Shaping a helical minibinder against UPF0235 protein RF_1332

A tyrosine stood out on one helix of the target, UPF0235 protein RF_1332, offering an aromatic surface among aliphatic and charged neighbours. The binder was an 80-residue minibinder that faced this site with two helices. All structures and binding outcomes here were predicted by computer, and none was measured.

Target sequence: MNKFYNYNSSSHQVLLNLKVKPNSKQNLISDFVIINNIPYLKLSIKATPEQGKANEEIINYLAKEWKLSRKDIEIIKGHTNSLKTILIKNIDEDYLNLIINSYIK

Starting binder sequence: SVEELLRQIRNISEKLGDLVNAYNSLQRKIEELAKEGSEEAKKKIKRYRRTAKRVAELYVKYSKRLVKRQREVEEELRRQ

Here is the predicted structure of the unmutated complex.
């Protein structure tokens, strides 16, 4: 199991933790930060913290950046919190590794 | 700075190489599975083709980014 995410090979799905900074000058994925031994991928989002707007922009941005379908990305935890968990469906682990490793220092 | 831009160009070039290798590996897996003909093999082929398409789309994205950085190097050198 990769320590940066929780991949389920039987369902081809992954749980990924995000630390989101709203009200940023640009949408940007940077690197991981460890909070209480849990890795969070840092994400800056231009949208205001107003409920729903930032979450929609997160899904749109990640889908575009990672060439995934918006319908396959869902925020399942932390809808109103800077620390969020997303579920990504219909993704091969090799592809996930390819995109995630670019953010590991 | 030119030095920073050149470093970014090297990093993008490495990523492009990784994407080509991943694409070729996926195509080889598809070719092997095509010989089996089972319904399980057909399902894996469909998934691998979807992934290969995503890899190709990432390649296009990084290729465009490389061209942009190369153009920025030329502009910066013109100022010096």
């Amino acid at each position: 199991m990769n320590k940066f995410y929780n991949y389920n090979s039987s369902s081809h799905q992954v749980l990924l933790n995000l630390k989101v900074k709203p009200n940023s000058k640009q949408n940007l994925i940077s690197d991981f930060v460890i909070i209480n031994n849990i890795p969070y991928l840092k994400l800056s989002i231009k949208a205001t913290p107003e409920q729903g707007k930032a979450n929609e922009e997160i899904i749109n941005y990640l889908a575009k950046e990672w060439k995934l379908s918006r319908k396959d990305i869902e925020i399942i935890k932390g809808h109103t919190n800077s620390l969020k968990t997303i579920l990504i469906k219909n993704i091969d682990e090799d592809y996930l590794n390819l995109i995630i490793n670019s953010y590991i220092k | 700075s030119v030095e920073e831009l050149l470093r970014q160009i090297r990093n993008i070039s490495e990523k492009l190489g990784d994407l080509v290798n991943a694409y070729n590996s996926l195509q080889r897996k598809i070719e092997e599975l095509a010989k089996e003909g089972s319904e399980e093999a057909k399902k894996k082929i469909k998934r691998y083709r979807r992934t290969a398409k995503r890899v190709a789309e990432l390649y296009v994205k990084y290729s465009k980014r490389l061209v942009k950085r190369q153009r920025e190097v030329e502009e910066e050198l013109r100022r010096q």

The tyrosine was Y95, and T51, R54, V55 and L58 of the binder's second helix gathered around it. The first helix laid L19 and A22 against target L98, while salt bridges reached target E65, D92 and D94. Each design below made one binder mutation in the template, meaning the best design up to that point.

Variant T51K, scored against the target, showed a loss in predicted affinity. The threonine on helix 2 had hydrogen-bonded to target D92 and rested against Y95. Lysine might seem a natural partner for aspartate, but it was probably too long for a place that suited a short hydroxyl-bearing side chain. The variant could not be placed reliably on the target, so its contacts remained unknown.

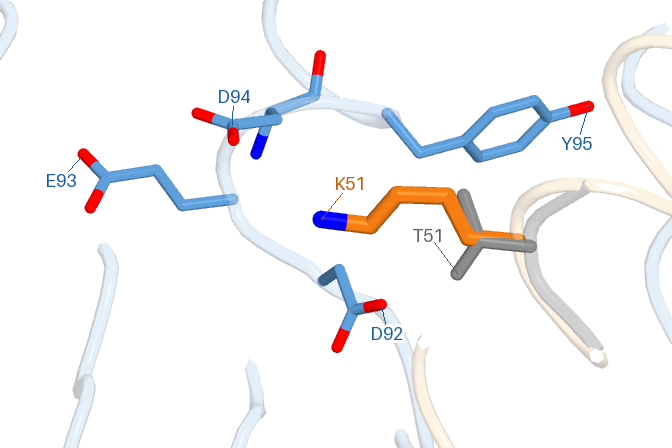
T51K laid onto the template's pose near target D92 and Y95, with the old side chain gray, the new one orange and target residues blue. Each close-up shows one of several predicted models, with close polar atoms joined by dashes; the text follows the consensus of the predictions, so the two can differ.

Under R54E, the modelled interface became weaker. This helix 2 arginine had donated hydrogen bonds to the backbone of target K67 and N90 and leaned on Y95. No trustworthy arrangement emerged for the variant, but a charged glutamate cannot donate such bonds to backbone carbonyls, which offered a likely reason.

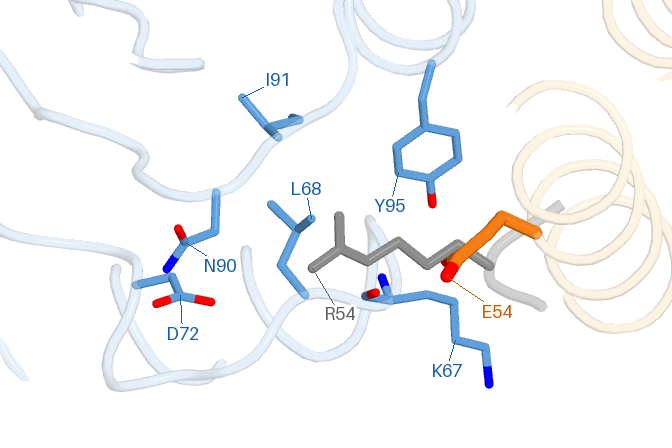
R54E among target K67, L68, N90 and Y95.

Predicted affinity following K15F turned out far higher. The lysine on helix 1 had only grazed target S102, whereas phenylalanine settled against both L98 and S102, plausibly covering exposed hydrophobic surface. Helix 2 adjusted too: binder L58 met target W66, and binder K61 traded its hydrogen bond to the backbone of target E65 for packing on that residue, with its charge now near target K67. This design became the template.

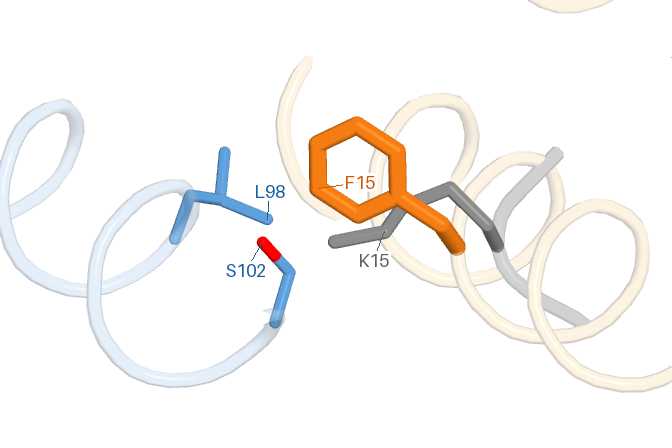
K15F beside target L98 and S102.

The K68E variant was compared with the new template, and its predicted binding was judged worse. Neither lysine nor glutamate at this helix 2 position kept any lasting contact with the target, so the contacts did not explain the cost of reversing the charge.

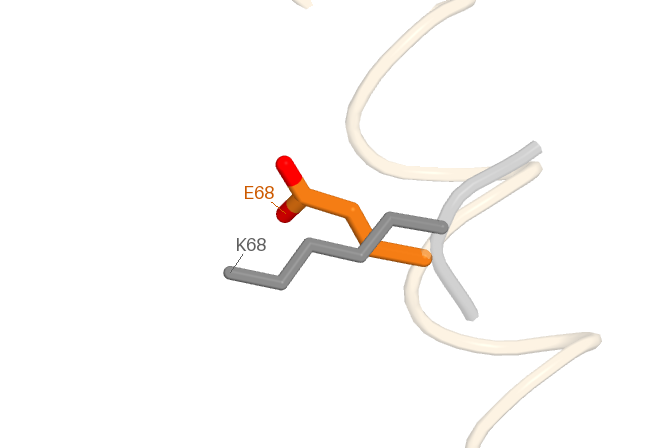
K68E on the binder, with no target residue near enough to be drawn.

Owing to L58Y, the modelled complex weakened greatly. The leucine on helix 2 had nestled against target W66, K67 and Y95. The variant gave no dependable bound structure, but a reasonable inference was that a larger, rigid ring could not fit the space leucine had occupied.

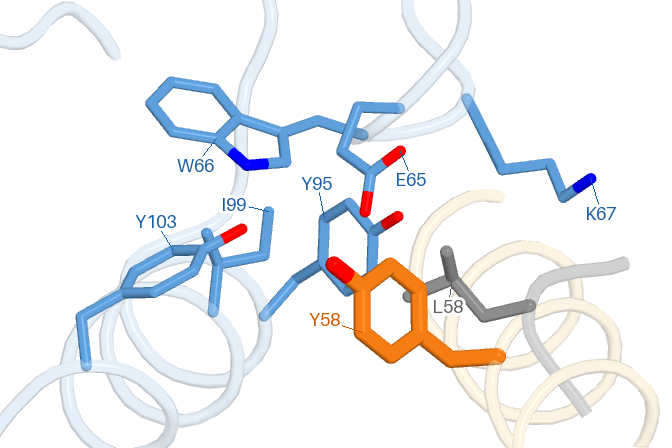
L58Y with target W66, K67, Y95 and I99.

For D18V, the prediction was far worse binding. Aspartate and valine on helix 1 both merely brushed target L98, and elsewhere binder R47 stopped packing against target D92. Such modest changes hardly accounted for the size of the loss. Removing a negative charge, or introducing a beta-branched residue that favors helices poorly, may have contributed.

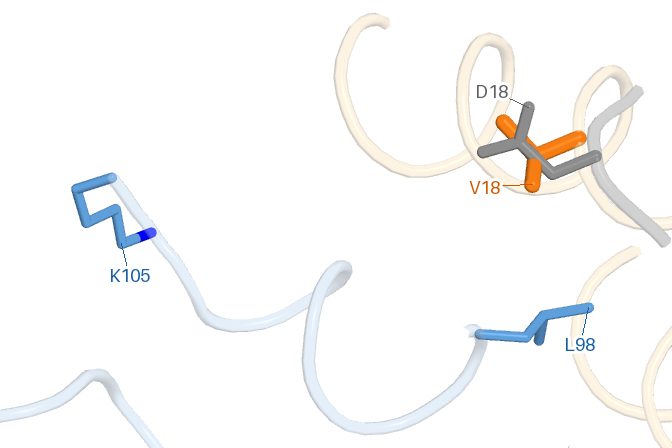
D18V near target L98 and K105.

Variant L58F showed a large loss in computed affinity. Leucine's contacts with target W66, K67 and Y95 gave way to a complex that could not be modelled with confidence. Because phenylalanine lacks tyrosine's hydroxyl yet also fared badly, the bulk and shape of the ring looked like the shared problem.

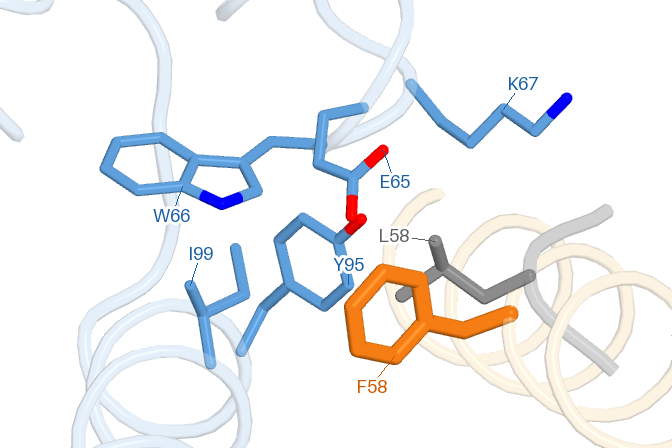
L58F among target W66, K67, Y95 and I99.

Under K29Y, the predicted interface became much weaker. The lysine on helix 1 had formed a salt bridge with target D94, while tyrosine found no stable partner. Binder R54 also lost its packing against target L68, and binder K61 no longer lay close to target K67. This design alone could not separate the cost of removing lysine from that of adding tyrosine.

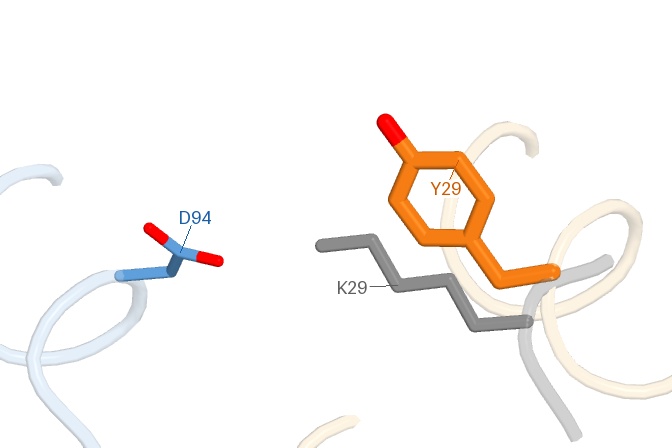
K29Y opposite target D94.

Computed affinity following K61M turned out far higher. The lysine on helix 2 had made a salt bridge with target E65, but it also held a positive charge beside target K67. Methionine kept the packing against both without any charge, so relief from repulsion may have outweighed the lost bridge. Binder R54 gained packing against target K67, while binder L58 left W66. This design, carrying K15F and K61M, became the template.

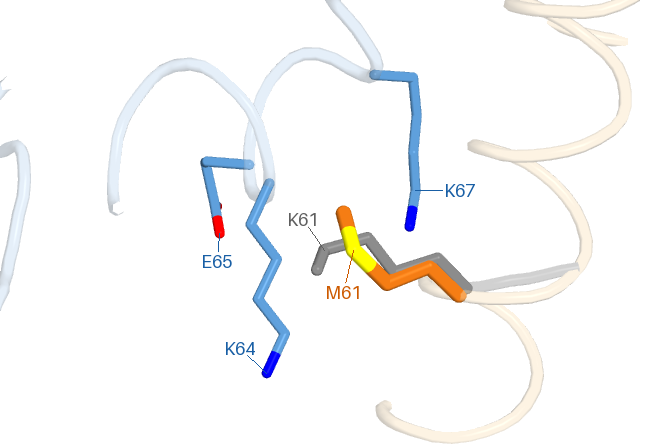
K61M alongside target K64, E65 and K67.

The K29L variant was set against this template, and its predicted binding was judged about equivalent, so the mutation was not kept. Like tyrosine, leucine gave up the salt bridge to target D94 and made no steady contact in its place. The bridge therefore seemed dispensable, at least in this template, and the earlier loss perhaps reflected something particular to tyrosine.

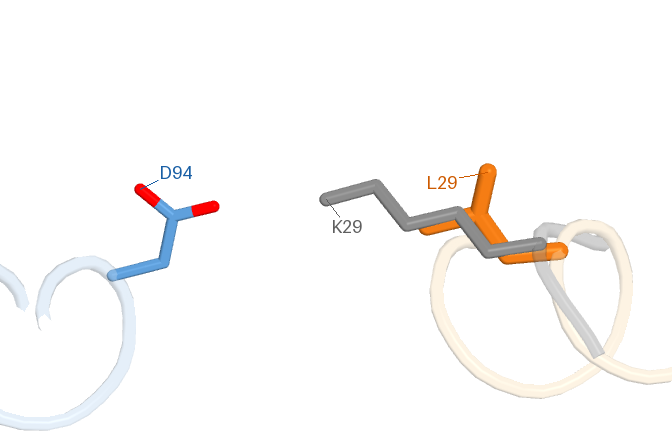
K29L opposite target D94.

Owing to R54K, the predicted complex weakened. Lysine preserved the charge and the contact with target Y95, but lost the backbone hydrogen bonds to K67 and N90 and the packing against K67 and L68. Nearby, binder R50 left target N90, and binder L58 exchanged I99 for W66. Positive charge apparently was not enough without the reach and spread of hydrogen-bond donors that arginine provides.

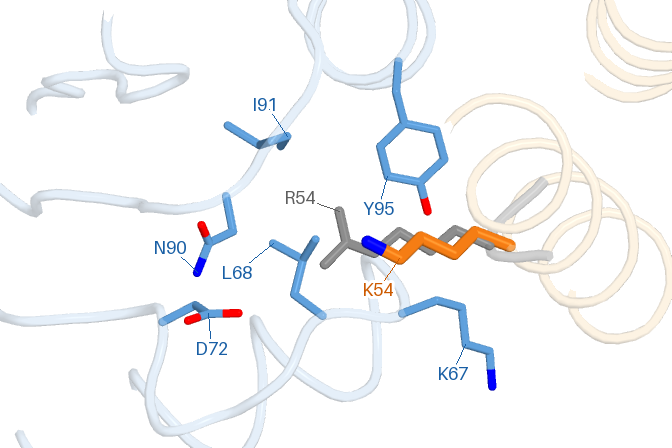
R54K among target K67, L68, N90 and Y95.

For L19Q, the call was no real difference in predicted binding. Glutamine on helix 1 lay against target L98 as leucine had, presumably through its methylene groups. Binder R50 lost contact with target N90, and binder L58 with K67 and Y95, at no evident cost. The template kept its leucine.

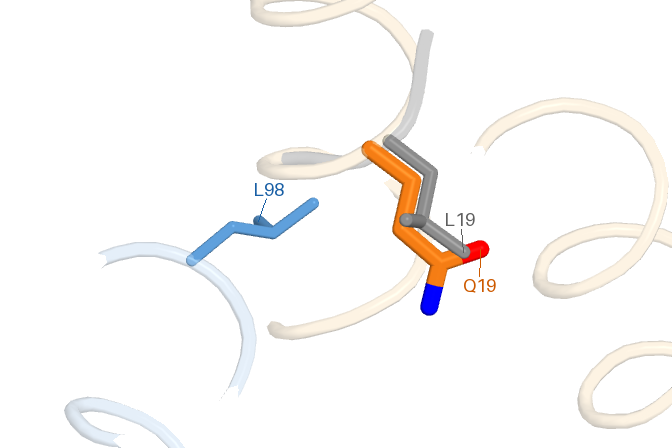
L19Q next to target L98.

Variant E32A, scored against the target, showed essentially no change in predicted affinity. Neither side chain at this helix 1 position engaged the target consistently, and alanine sits comfortably in helices, so there was probably little to gain or lose.

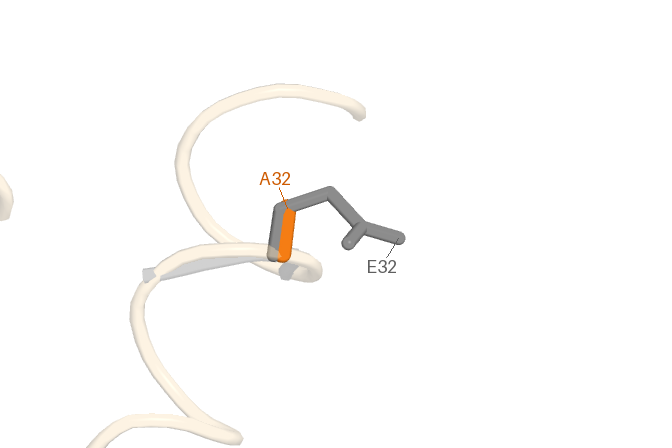
E32A on the binder, with no target residue within drawing range.

Under R50Q, the modelled interface became neither clearly stronger nor weaker. Arginine on helix 2 had rested against target N90, which the shorter glutamine only skimmed. That contact appeared to contribute little, in contrast to those of binder R54 just one helical turn away.

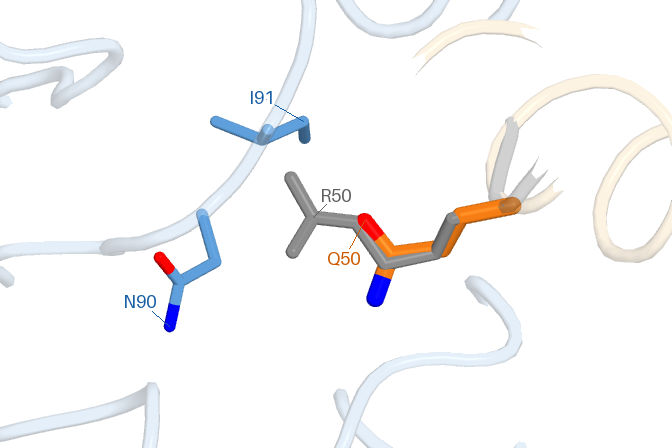
R50Q near target N90 and I91.

Expected affinity following Y62N turned out about unchanged. The tyrosine on helix 2 had hydrogen-bonded to target E65, whereas asparagine held no regular contact, and binder L58 regained target W66. The hydrogen bond may have been worth little, since water competes for such partners, or the regained packing may have offset its loss.

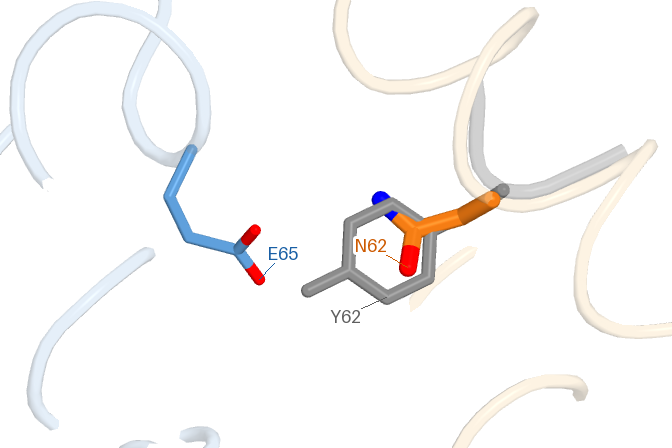
Y62N beside target E65.

The D18E variant was compared with the template, and its computed binding was judged much the same. Glutamate, like aspartate, made only glancing contact with target L98, though binder L58 slipped off target I99. Taken with D18V, this suggested that keeping the acid or avoiding beta branching mattered here, without distinguishing between the two.

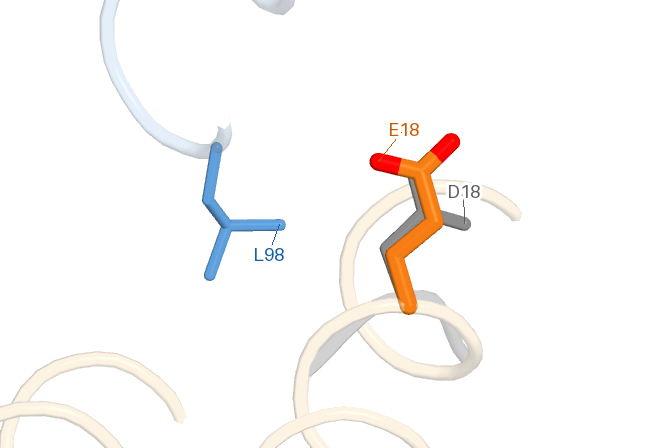
D18E near target L98.

Owing to R54Y, the modelled complex weakened sharply. Tyrosine still touched target Y95 but reproduced neither arginine's backbone hydrogen bonds nor its packing against K67 and L68. Binder R47 lost packing against target H12 and D92, binder R50 swapped its contact with N90 for a salt bridge to D92, and binder A22 met L98. Every replacement tried for R54 had lowered predicted binding, pointing to a specific need for its guanidinium group.

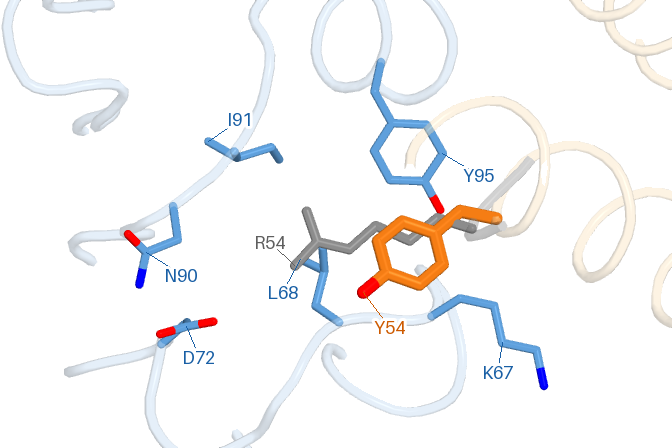
R54Y among target K67, L68, N90 and Y95.

For L58F, now made in the template containing M61, the prediction was again far worse binding. Leucine had contacted target K67, Y95 and I99, but phenylalanine retained only I99. Binder R54 lost both its hydrogen bond and its packing with target K67, and binder R50 left N90. The ring seemed to fit poorly and to disturb its neighbours as well.

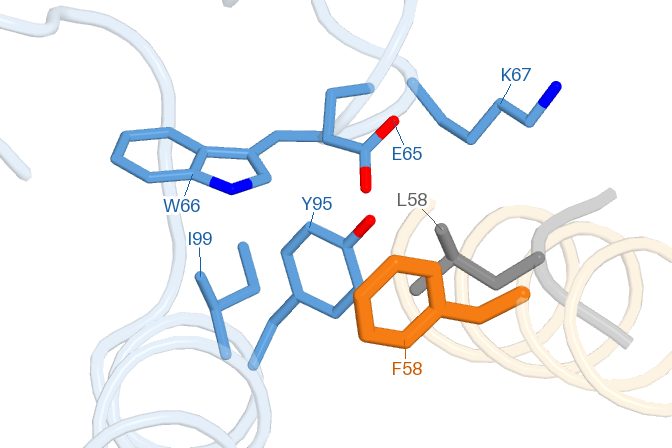
L58F with target E65, W66, K67, Y95 and I99.

The best design overall carried K15F and K61M, and it was predicted to bind far better than the starting binder.

Final binder sequence: SVEELLRQIRNISEFLGDLVNAYNSLQRKIEELAKEGSEEAKKKIKRYRRTAKRVAELYVMYSKRLVKRQREVEEELRRQ

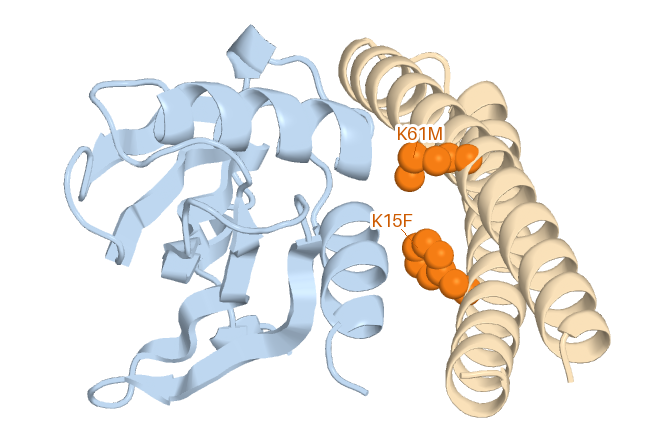
The whole final complex, with the target pale blue, the binder pale orange and the side chains changed by K15F and K61M as orange spheres.

Taken together, the predictions favored a closely fitted second helix around target Y95. On the binder, this meant a short hydrogen-bonding threonine at 51 for target D92, arginine at 54 for the backbone of K67 and N90, and an aliphatic leucine at 58. They also favored an aromatic side chain at binder position 15, over target L98 and S102, and a flexible, uncharged one at 61, beside E65 and K67. Binder V55 packed against Y95, and binder E14, R47 and R65 formed salt bridges with target K105, D92 and E65 respectively, although no mutation tested their importance.

Binder positions 19, 32, 50 and 62 tolerated the substitutions tried, as did 29 with leucine and 18 with glutamate. The predictions argued against aromatic rings at 58, replacing R54, lysine at 51, valine at 18, tyrosine at 29 and glutamate at 68, and against a positive charge at 61 next to the target's own K67.